Side-chain recognition between a nanobody and HigA

The starting design was a 114-residue nanobody modelled against a mostly helical face of the killer suppression protein HigA from Alteromonas mediterranea. Nothing here was measured: every structure and outcome is a computed prediction.

Target sequence: MNIQFISSELRELCNSKVNLENRFDTKTASILGRRLTQLAAAESLNEFSPEGSAPMKCSCDRNYSNLFKVPVGRDLNLTFTCDLTLASNDPNDWEKITSIKIEKIGSAKA

Starting nanobody: QVQLQESGGGLVQAGGSLRLSCAASGSIDGLFAMGWYRQAPGKQREFVAISAFGNTKYAGSVKGRFTISRDNAKNTVYLQMNSLEPEDTAVYYCNVYEYALQYWGQGTQVTVSA

Residues are numbered sequentially along each chain, not by an antibody scheme. In the binder's CDR3 loop, Tyr97 covered target Ala40 and Ala41, while Tyr99 lay among target Asn15, Lys17, Leu20 and Gly33. Binder Ala100 met target Ile3 and Phe5, and its neighbour Leu101 touched target Asn15. The backbones of Tyr99 and Ala100 hydrogen-bonded to target Thr37 and Asn15, respectively.

In CDR2, Ile50 touched target Ala41, Phe53 rested on target Arg34, Thr37 and Gln38, and Lys57 formed a salt bridge with target Glu47. From CDR1, Leu31 reached target Gly33 and Arg34. Each trial altered the best design so far, called the parent.

1. F32W+Y99K changed Phe32, which had no lasting target contact, and Tyr99, which lay between target Asn15 and Gly33. Predicted binding fell far below the parent's. The variant could not be placed reliably. Losing the broad tyrosine ring and bringing a positive charge near target Lys17 may explain this, although the tryptophan could also have contributed.

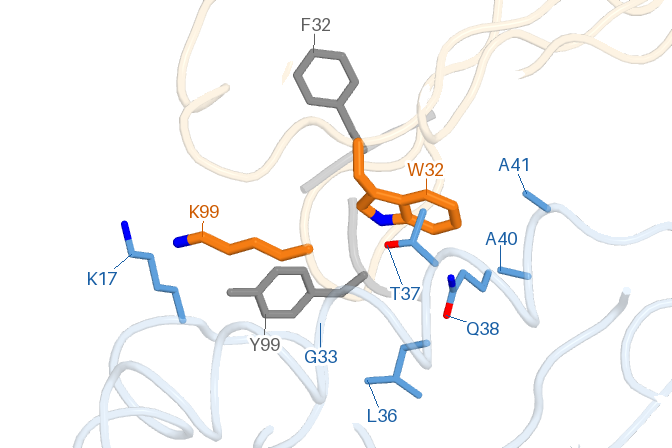
F32W+Y99K is overlaid on the parent's pose near target Lys17, Gly33 and Thr37, with old side chains gray, new ones orange and target residues blue. The close-ups each come from a single predicted structure, whose polar contacts are dashed; only those that persist from model to model count as bonds in the text.

2. L31M+A52L replaced Leu31, which touched target Gly33 and Arg34, and Ala52, which made no consistent contact. The variant was predicted to bind far more tightly and became the parent. Leu52 now reached target Gln38, whereas Met31 held no persistent contact. The longer side chain at 52 plausibly filled vacant space against the helix, but neither swap was tried alone.

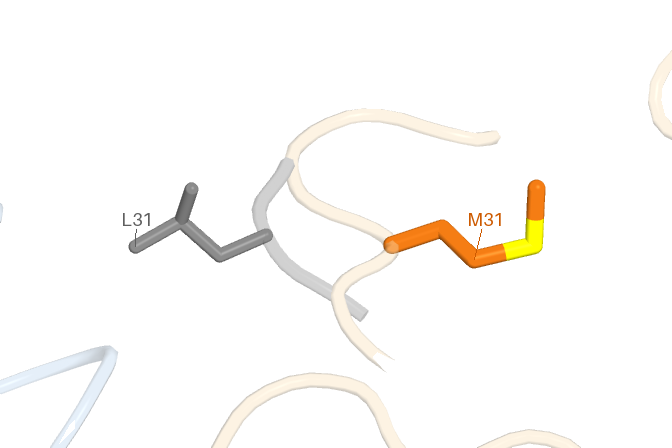
L31M is shown with the old binder laid onto the new pose and no target residue near enough to draw.

3. F53Y+Y97E altered two rings, Phe53 on target Arg34, Thr37 and Gln38, and Tyr97 on target Ala40 and Ala41. Grafting the pair onto the parent greatly loosened its predicted grip. No dependable binding geometry emerged. Two alanine methyl groups offer a carboxylate nothing in return for shedding water, which makes Glu97 the likelier, though unproven, cause.

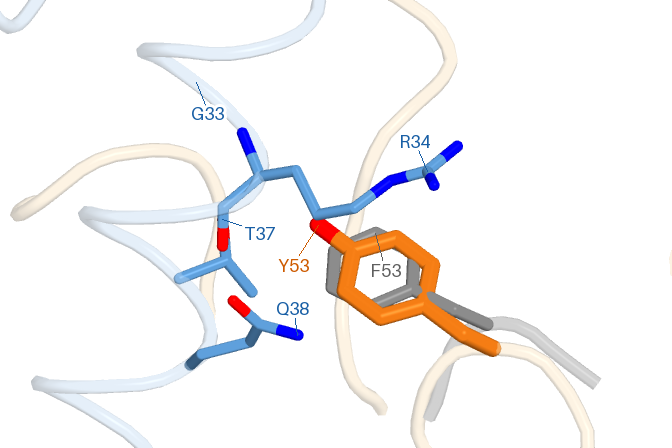
F53Y is shown beside target Gly33, Arg34, Thr37 and Gln38.

4. K57Y replaced the lysine paired with target Glu47. The modelled complex held together less tightly than the parent's. Tyr57 only grazed target Ser53, and the salt bridge was gone. A neutral ring apparently could not substitute for a positive charge beside this acidic residue.

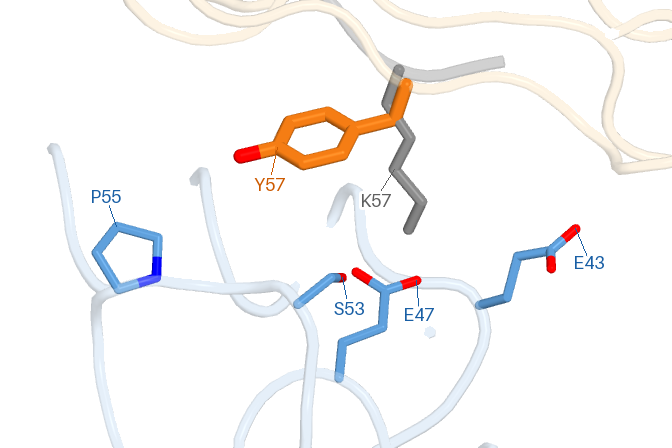
K57Y is shown with target Glu43, Glu47, Ser53 and Pro55.

5. D29Y+E98N exchanged two acidic residues, Asp29 against target Lys17 and Glu98 in faint contact with target Asn15 and Thr37. Computed binding went down relative to the parent. Both new residues kept the same partners, so the contacts did not explain the decline. Losing negative charge near the target lysine is one possibility.

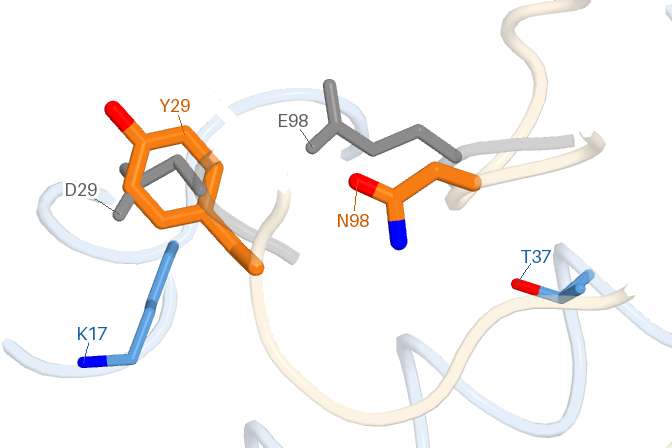
D29Y+E98N is shown with target Lys17 and Thr37.

6. Y97F+Y99W changed the tyrosine over target Ala40 and Ala41 and the one among target Asn15, Lys17, Leu20 and Gly33. The binder was predicted to be looser than the parent. Yet both rings kept their contacts, Trp99 added target Ala29 and a main-chain hydrogen bond with target Thr37, and binder Ala100 reached target Leu36. The bulkier indole may have carried a steric cost that these additions concealed.

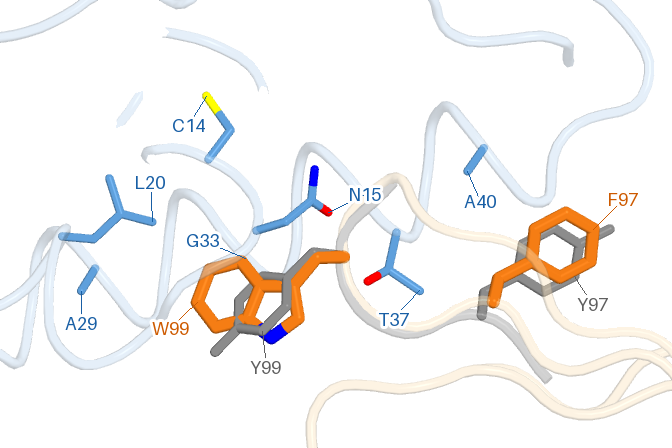
Y97F+Y99W is shown among target Asn15, Leu20, Ala29, Gly33, Thr37 and Ala40.

7. K57R+Y97F altered the partner of target Glu47 and the ring on target Ala40 and Ala41. The swaps left the predicted grip about unchanged, and the parent was retained. Arg57 preserved the salt bridge and hydrogen-bonded to the backbone of target Ala41, while Phe97 still covered both alanines. Unless opposing effects cancelled, either cation served and the hydroxyl at 97 was dispensable, pointing to Trp99 as the liability in trial 6.

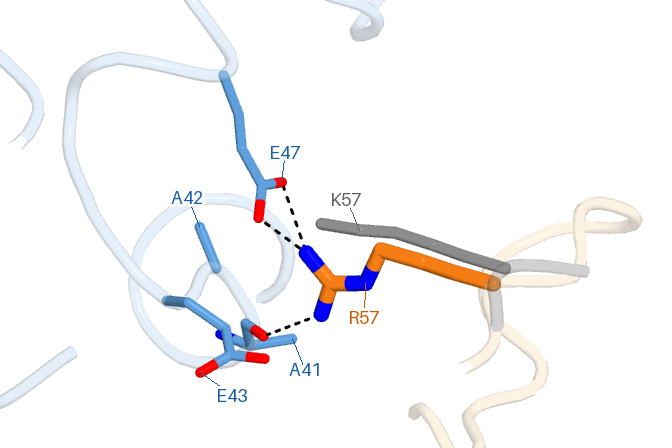
K57R is shown with target Ala41, Ala42, Glu43 and Glu47.

8. I50P replaced the isoleucine resting on target Ala41. The complex was predicted to be far weaker than the parent's. It had no well-defined arrangement. Proline has less reach and lacks a backbone amide hydrogen, so it may have both removed the contact and distorted the strand leading into CDR2.

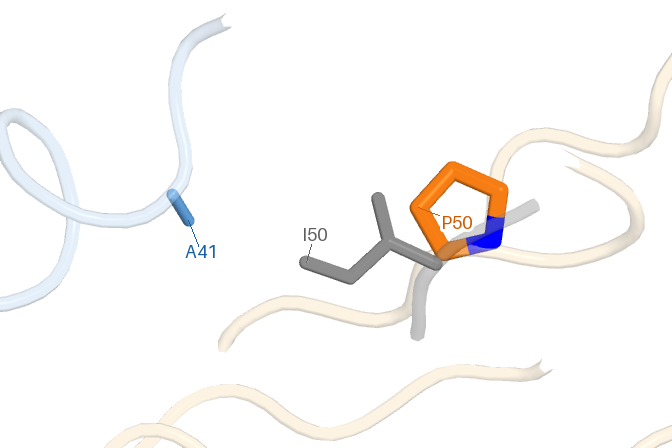
I50P is shown next to target Ala41.

9. A33L+Y99F changed Ala33, which brushed target Thr37, and Tyr99, whose neighbours included target Asn15, Lys17 and Leu20. Predicted binding dropped steeply from the parent's level. Without a trustworthy placement, new contacts could not be assigned. Crowding at 33 or loss of the hydroxyl at 99 could have been responsible, and this pair did not distinguish them.

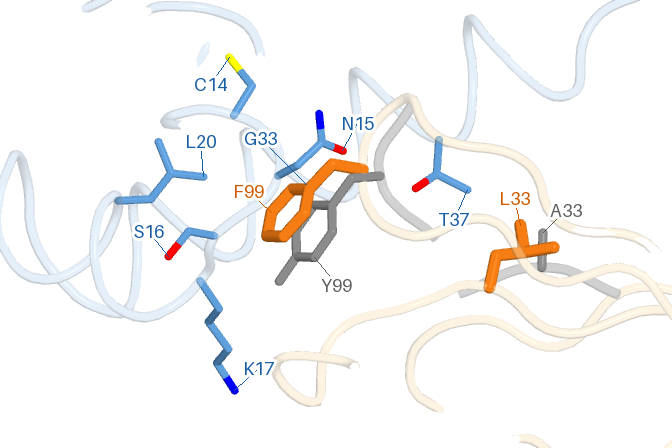
A33L+Y99F is shown with target Asn15, Lys17, Leu20, Gly33 and Thr37.

10. A100W+L101F put aromatic rings in place of Ala100, against target Ile3 and Phe5, and Leu101, against target Asn15. The variant was expected to bind much more loosely than the parent. It found no convincing seat on the target. Alanine's methyl probably occupied a shallow recess, where an indole would push the loop's backbone away from target Asn15, though Phe101 may have shared the blame.

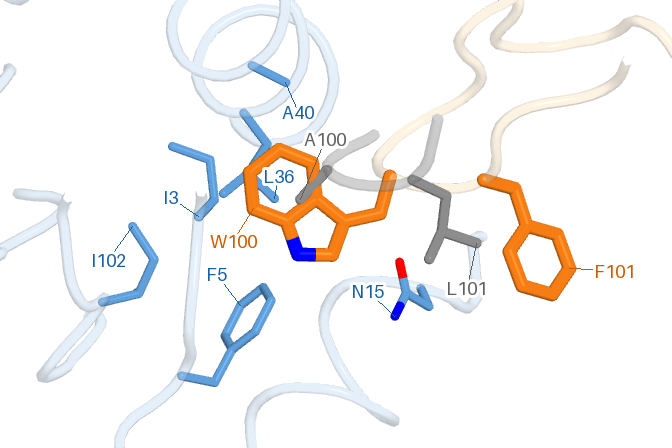
A100W+L101F is shown with target Ile3, Phe5, Asn15, Leu36 and Ala40.

11. I50V+A100M shortened the residue on target Ala41 and lengthened the one on target Ile3 and Phe5. Together they sharply weakened the parent's modelled grip. The binder's position became uncertain. Even flexible methionine may have been too large at 100, but reduced packing by Val50 could not be excluded.

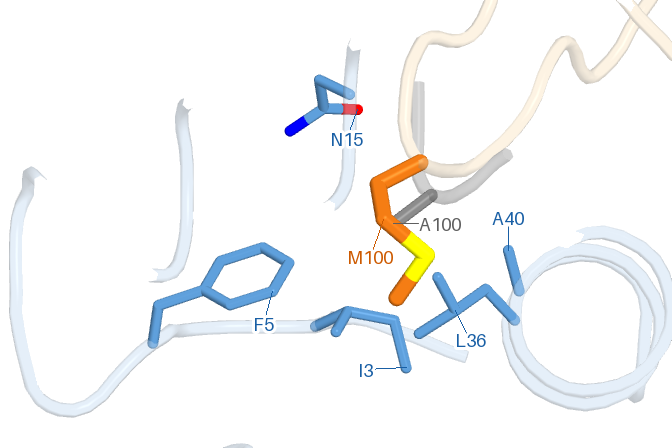
A100M is shown among target Ile3, Phe5, Asn15, Leu36 and Ala40.

12. A33L, now alone, enlarged the alanine that skimmed target Thr37. The computed complex was much less tight than the parent's. Again no reliable structure resulted, suggesting that this light contact marked a narrow gap with no room for leucine. The swap was enough to account for trial 9, leaving the effect of Y99F unknown.

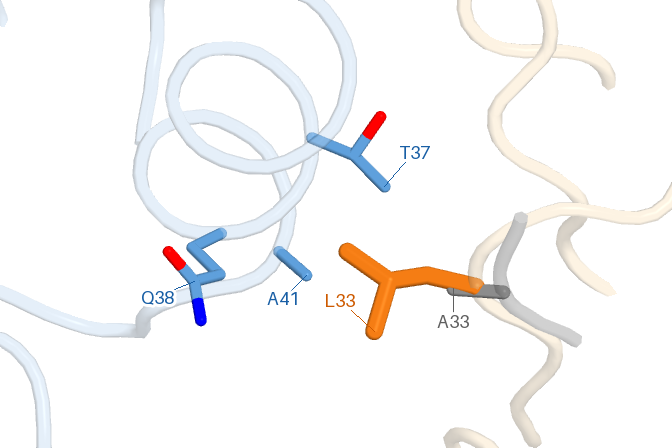
A33L is overlaid on the parent's pose beside target Thr37, Gln38 and Ala41.

13. F32D replaced a ring that, in this parent, only grazed target Thr37. Predicted binding stayed roughly flat, and the swap was not kept. Asp32 made no lasting target contact, while binder Tyr99 gained one with target Ser16. The phenyl ring apparently offered little net benefit.

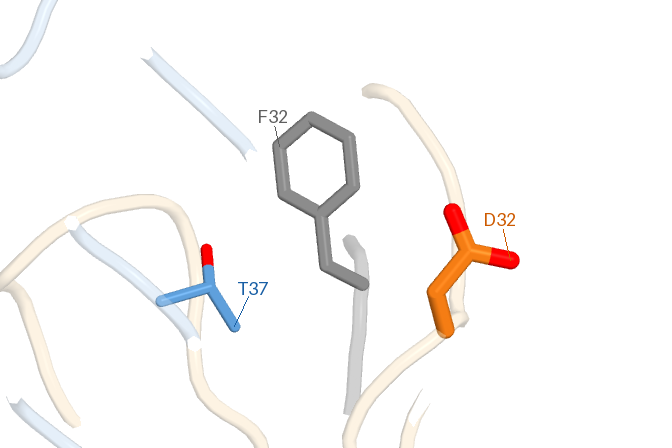
F32D is shown near target Thr37.

14. A33S+Y97L changed the alanine beside target Thr37 and the tyrosine over target Ala40 and Ala41. The binder was predicted to hold more loosely than the parent. The contacts persisted and gave no clear explanation. Leucine may have covered the alanines less well than a flat ring, or serine's hydroxyl may have been poorly accommodated.

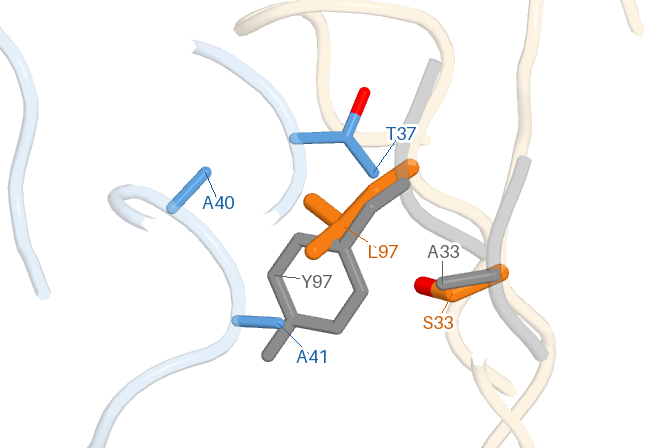
A33S+Y97L is shown with target Thr37, Ala40 and Ala41.

15. D29E+A100L extended Asp29, against target Lys17, and Ala100, against target Ile3 and Phe5. Adding these swaps to the parent severely loosened its predicted grip. No credible binding mode remained. Since Glu29 conserved the charge, Leu100 was the stronger suspect, consistent with the other enlargements at 100, although each had come with a second swap.

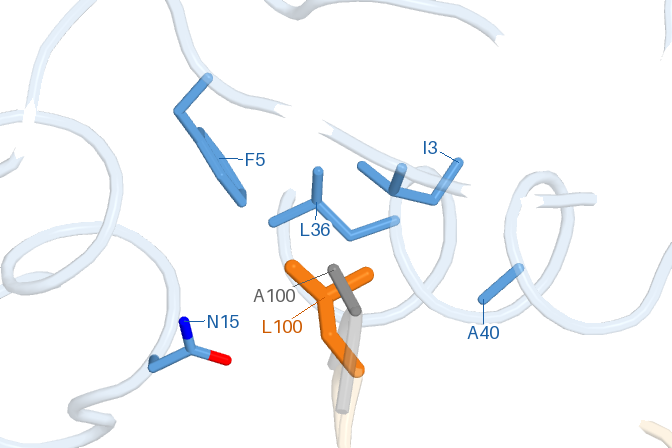
A100L is shown with target Ile3, Phe5, Asn15, Leu36 and Ala40.

16. Y97F+E98L altered the ring on target Ala40 and Ala41 and the glutamate lightly touching target Asn15 and Thr37. The modelled complex bound more tightly, and this variant became the parent. Both positions kept their contacts. Elsewhere, binder Gln102 hydrogen-bonded to the backbone of target Met1, and binder Tyr99 lost target Leu20. Because earlier pairs containing Y97F had brought no gain, Leu98 probably mattered, perhaps by sparing a charge from partial burial.

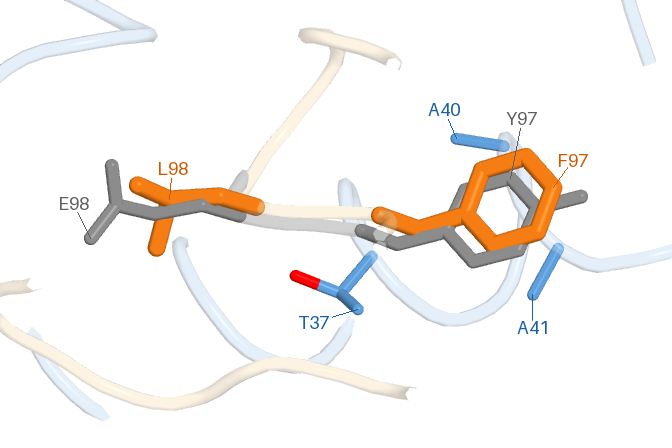
Y97F+E98L is shown beside target Thr37, Ala40 and Ala41.

17. F32I replaced the phenylalanine in glancing contact with target Thr37. Predicted binding rose, and the swap was carried into a new parent. Ile32 touched that threonine just as lightly, but binder Met31 gained target Arg34 and binder Tyr99 regained target Leu20, while the Gln102 hydrogen bond disappeared. Since aspartate had made little difference here in the earlier parent, a compact nonpolar side chain may have helped indirectly by seating CDR1.

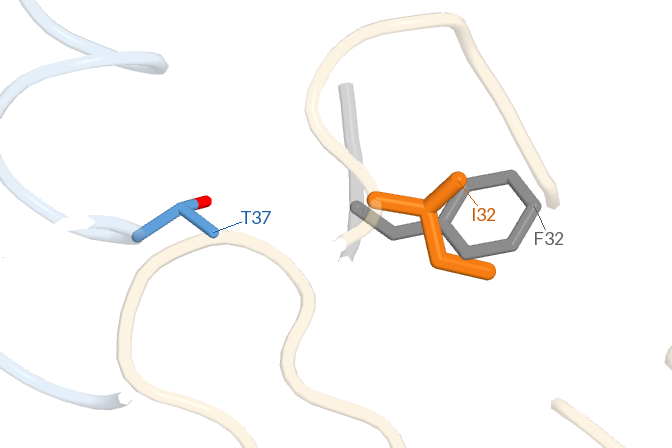
F32I is shown next to target Thr37.

18. I32F+L98V restored the ring at 32 and shortened Leu98, changing two residues that brushed target Thr37, the latter also target Asn15. The variant was predicted to be far looser than the parent. Phe32 pressed on target Gly33 and Thr37, Val98 grazed only target Asn15, and binder Ala100 gained target Leu36. Binder Met31, however, lost target Gly33 and Arg34 and its backbone hydrogen bond to target Thr37. The ring may have displaced its neighbour, and a loss larger than the preceding gain suggested that valine also cost something.

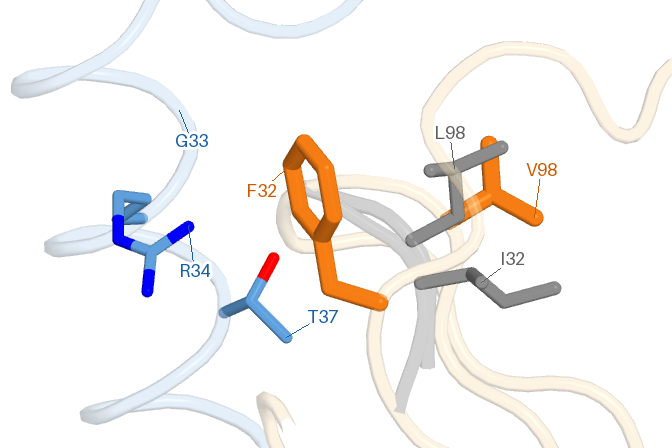
I32F+L98V is shown with target Gly33, Arg34 and Thr37.

The best design came from trial 17 and carried L31M+F32I+A52L+Y97F+E98L. It was predicted to bind far better than the starting nanobody, with a confidently modelled interface that also placed framework Phe47 against target Glu43.

Final nanobody: QVQLQESGGGLVQAGGSLRLSCAASGSIDGMIAMGWYRQAPGKQREFVAISLFGNTKYAGSVKGRFTISRDNAKNTVYLQMNSLEPEDTAVYYCNVFLYALQYWGQGTQVTVSA

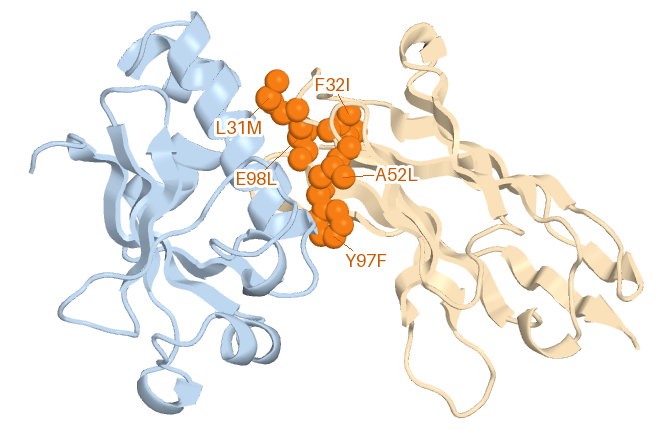
The whole final complex is shown with the target pale blue, the binder pale orange and the side chains that differ from the start as orange spheres.

The predictions favored a binder fitted closely to the target helix running through Gly33 to Ala41. In CDR3, that meant a flat ring at 97 over target Ala40 and Ala41, leucine at 98, tyrosine at 99 and a small alanine at 100 against target Ile3 and Phe5, with backbone hydrogen bonds to target Thr37 and Asn15. In CDR2, it meant nonpolar Ile50, Leu52 and Phe53 along the helix and a positive charge at 57 facing target Glu47. In CDR1, the favored combination was Asp29 near target Lys17, Met31 on the helix, isoleucine at 32 and alanine at 33.

Single swaps showed that the predictions disfavored leucine at binder position 33, proline at 50 and tyrosine at 57. Paired swaps argued less directly against bulk at 100, glutamate at 97, valine at 98 and lysine or tryptophan at 99. Extra contacts alone did not ensure tighter predicted binding, and positions that scarcely touched the target could still matter.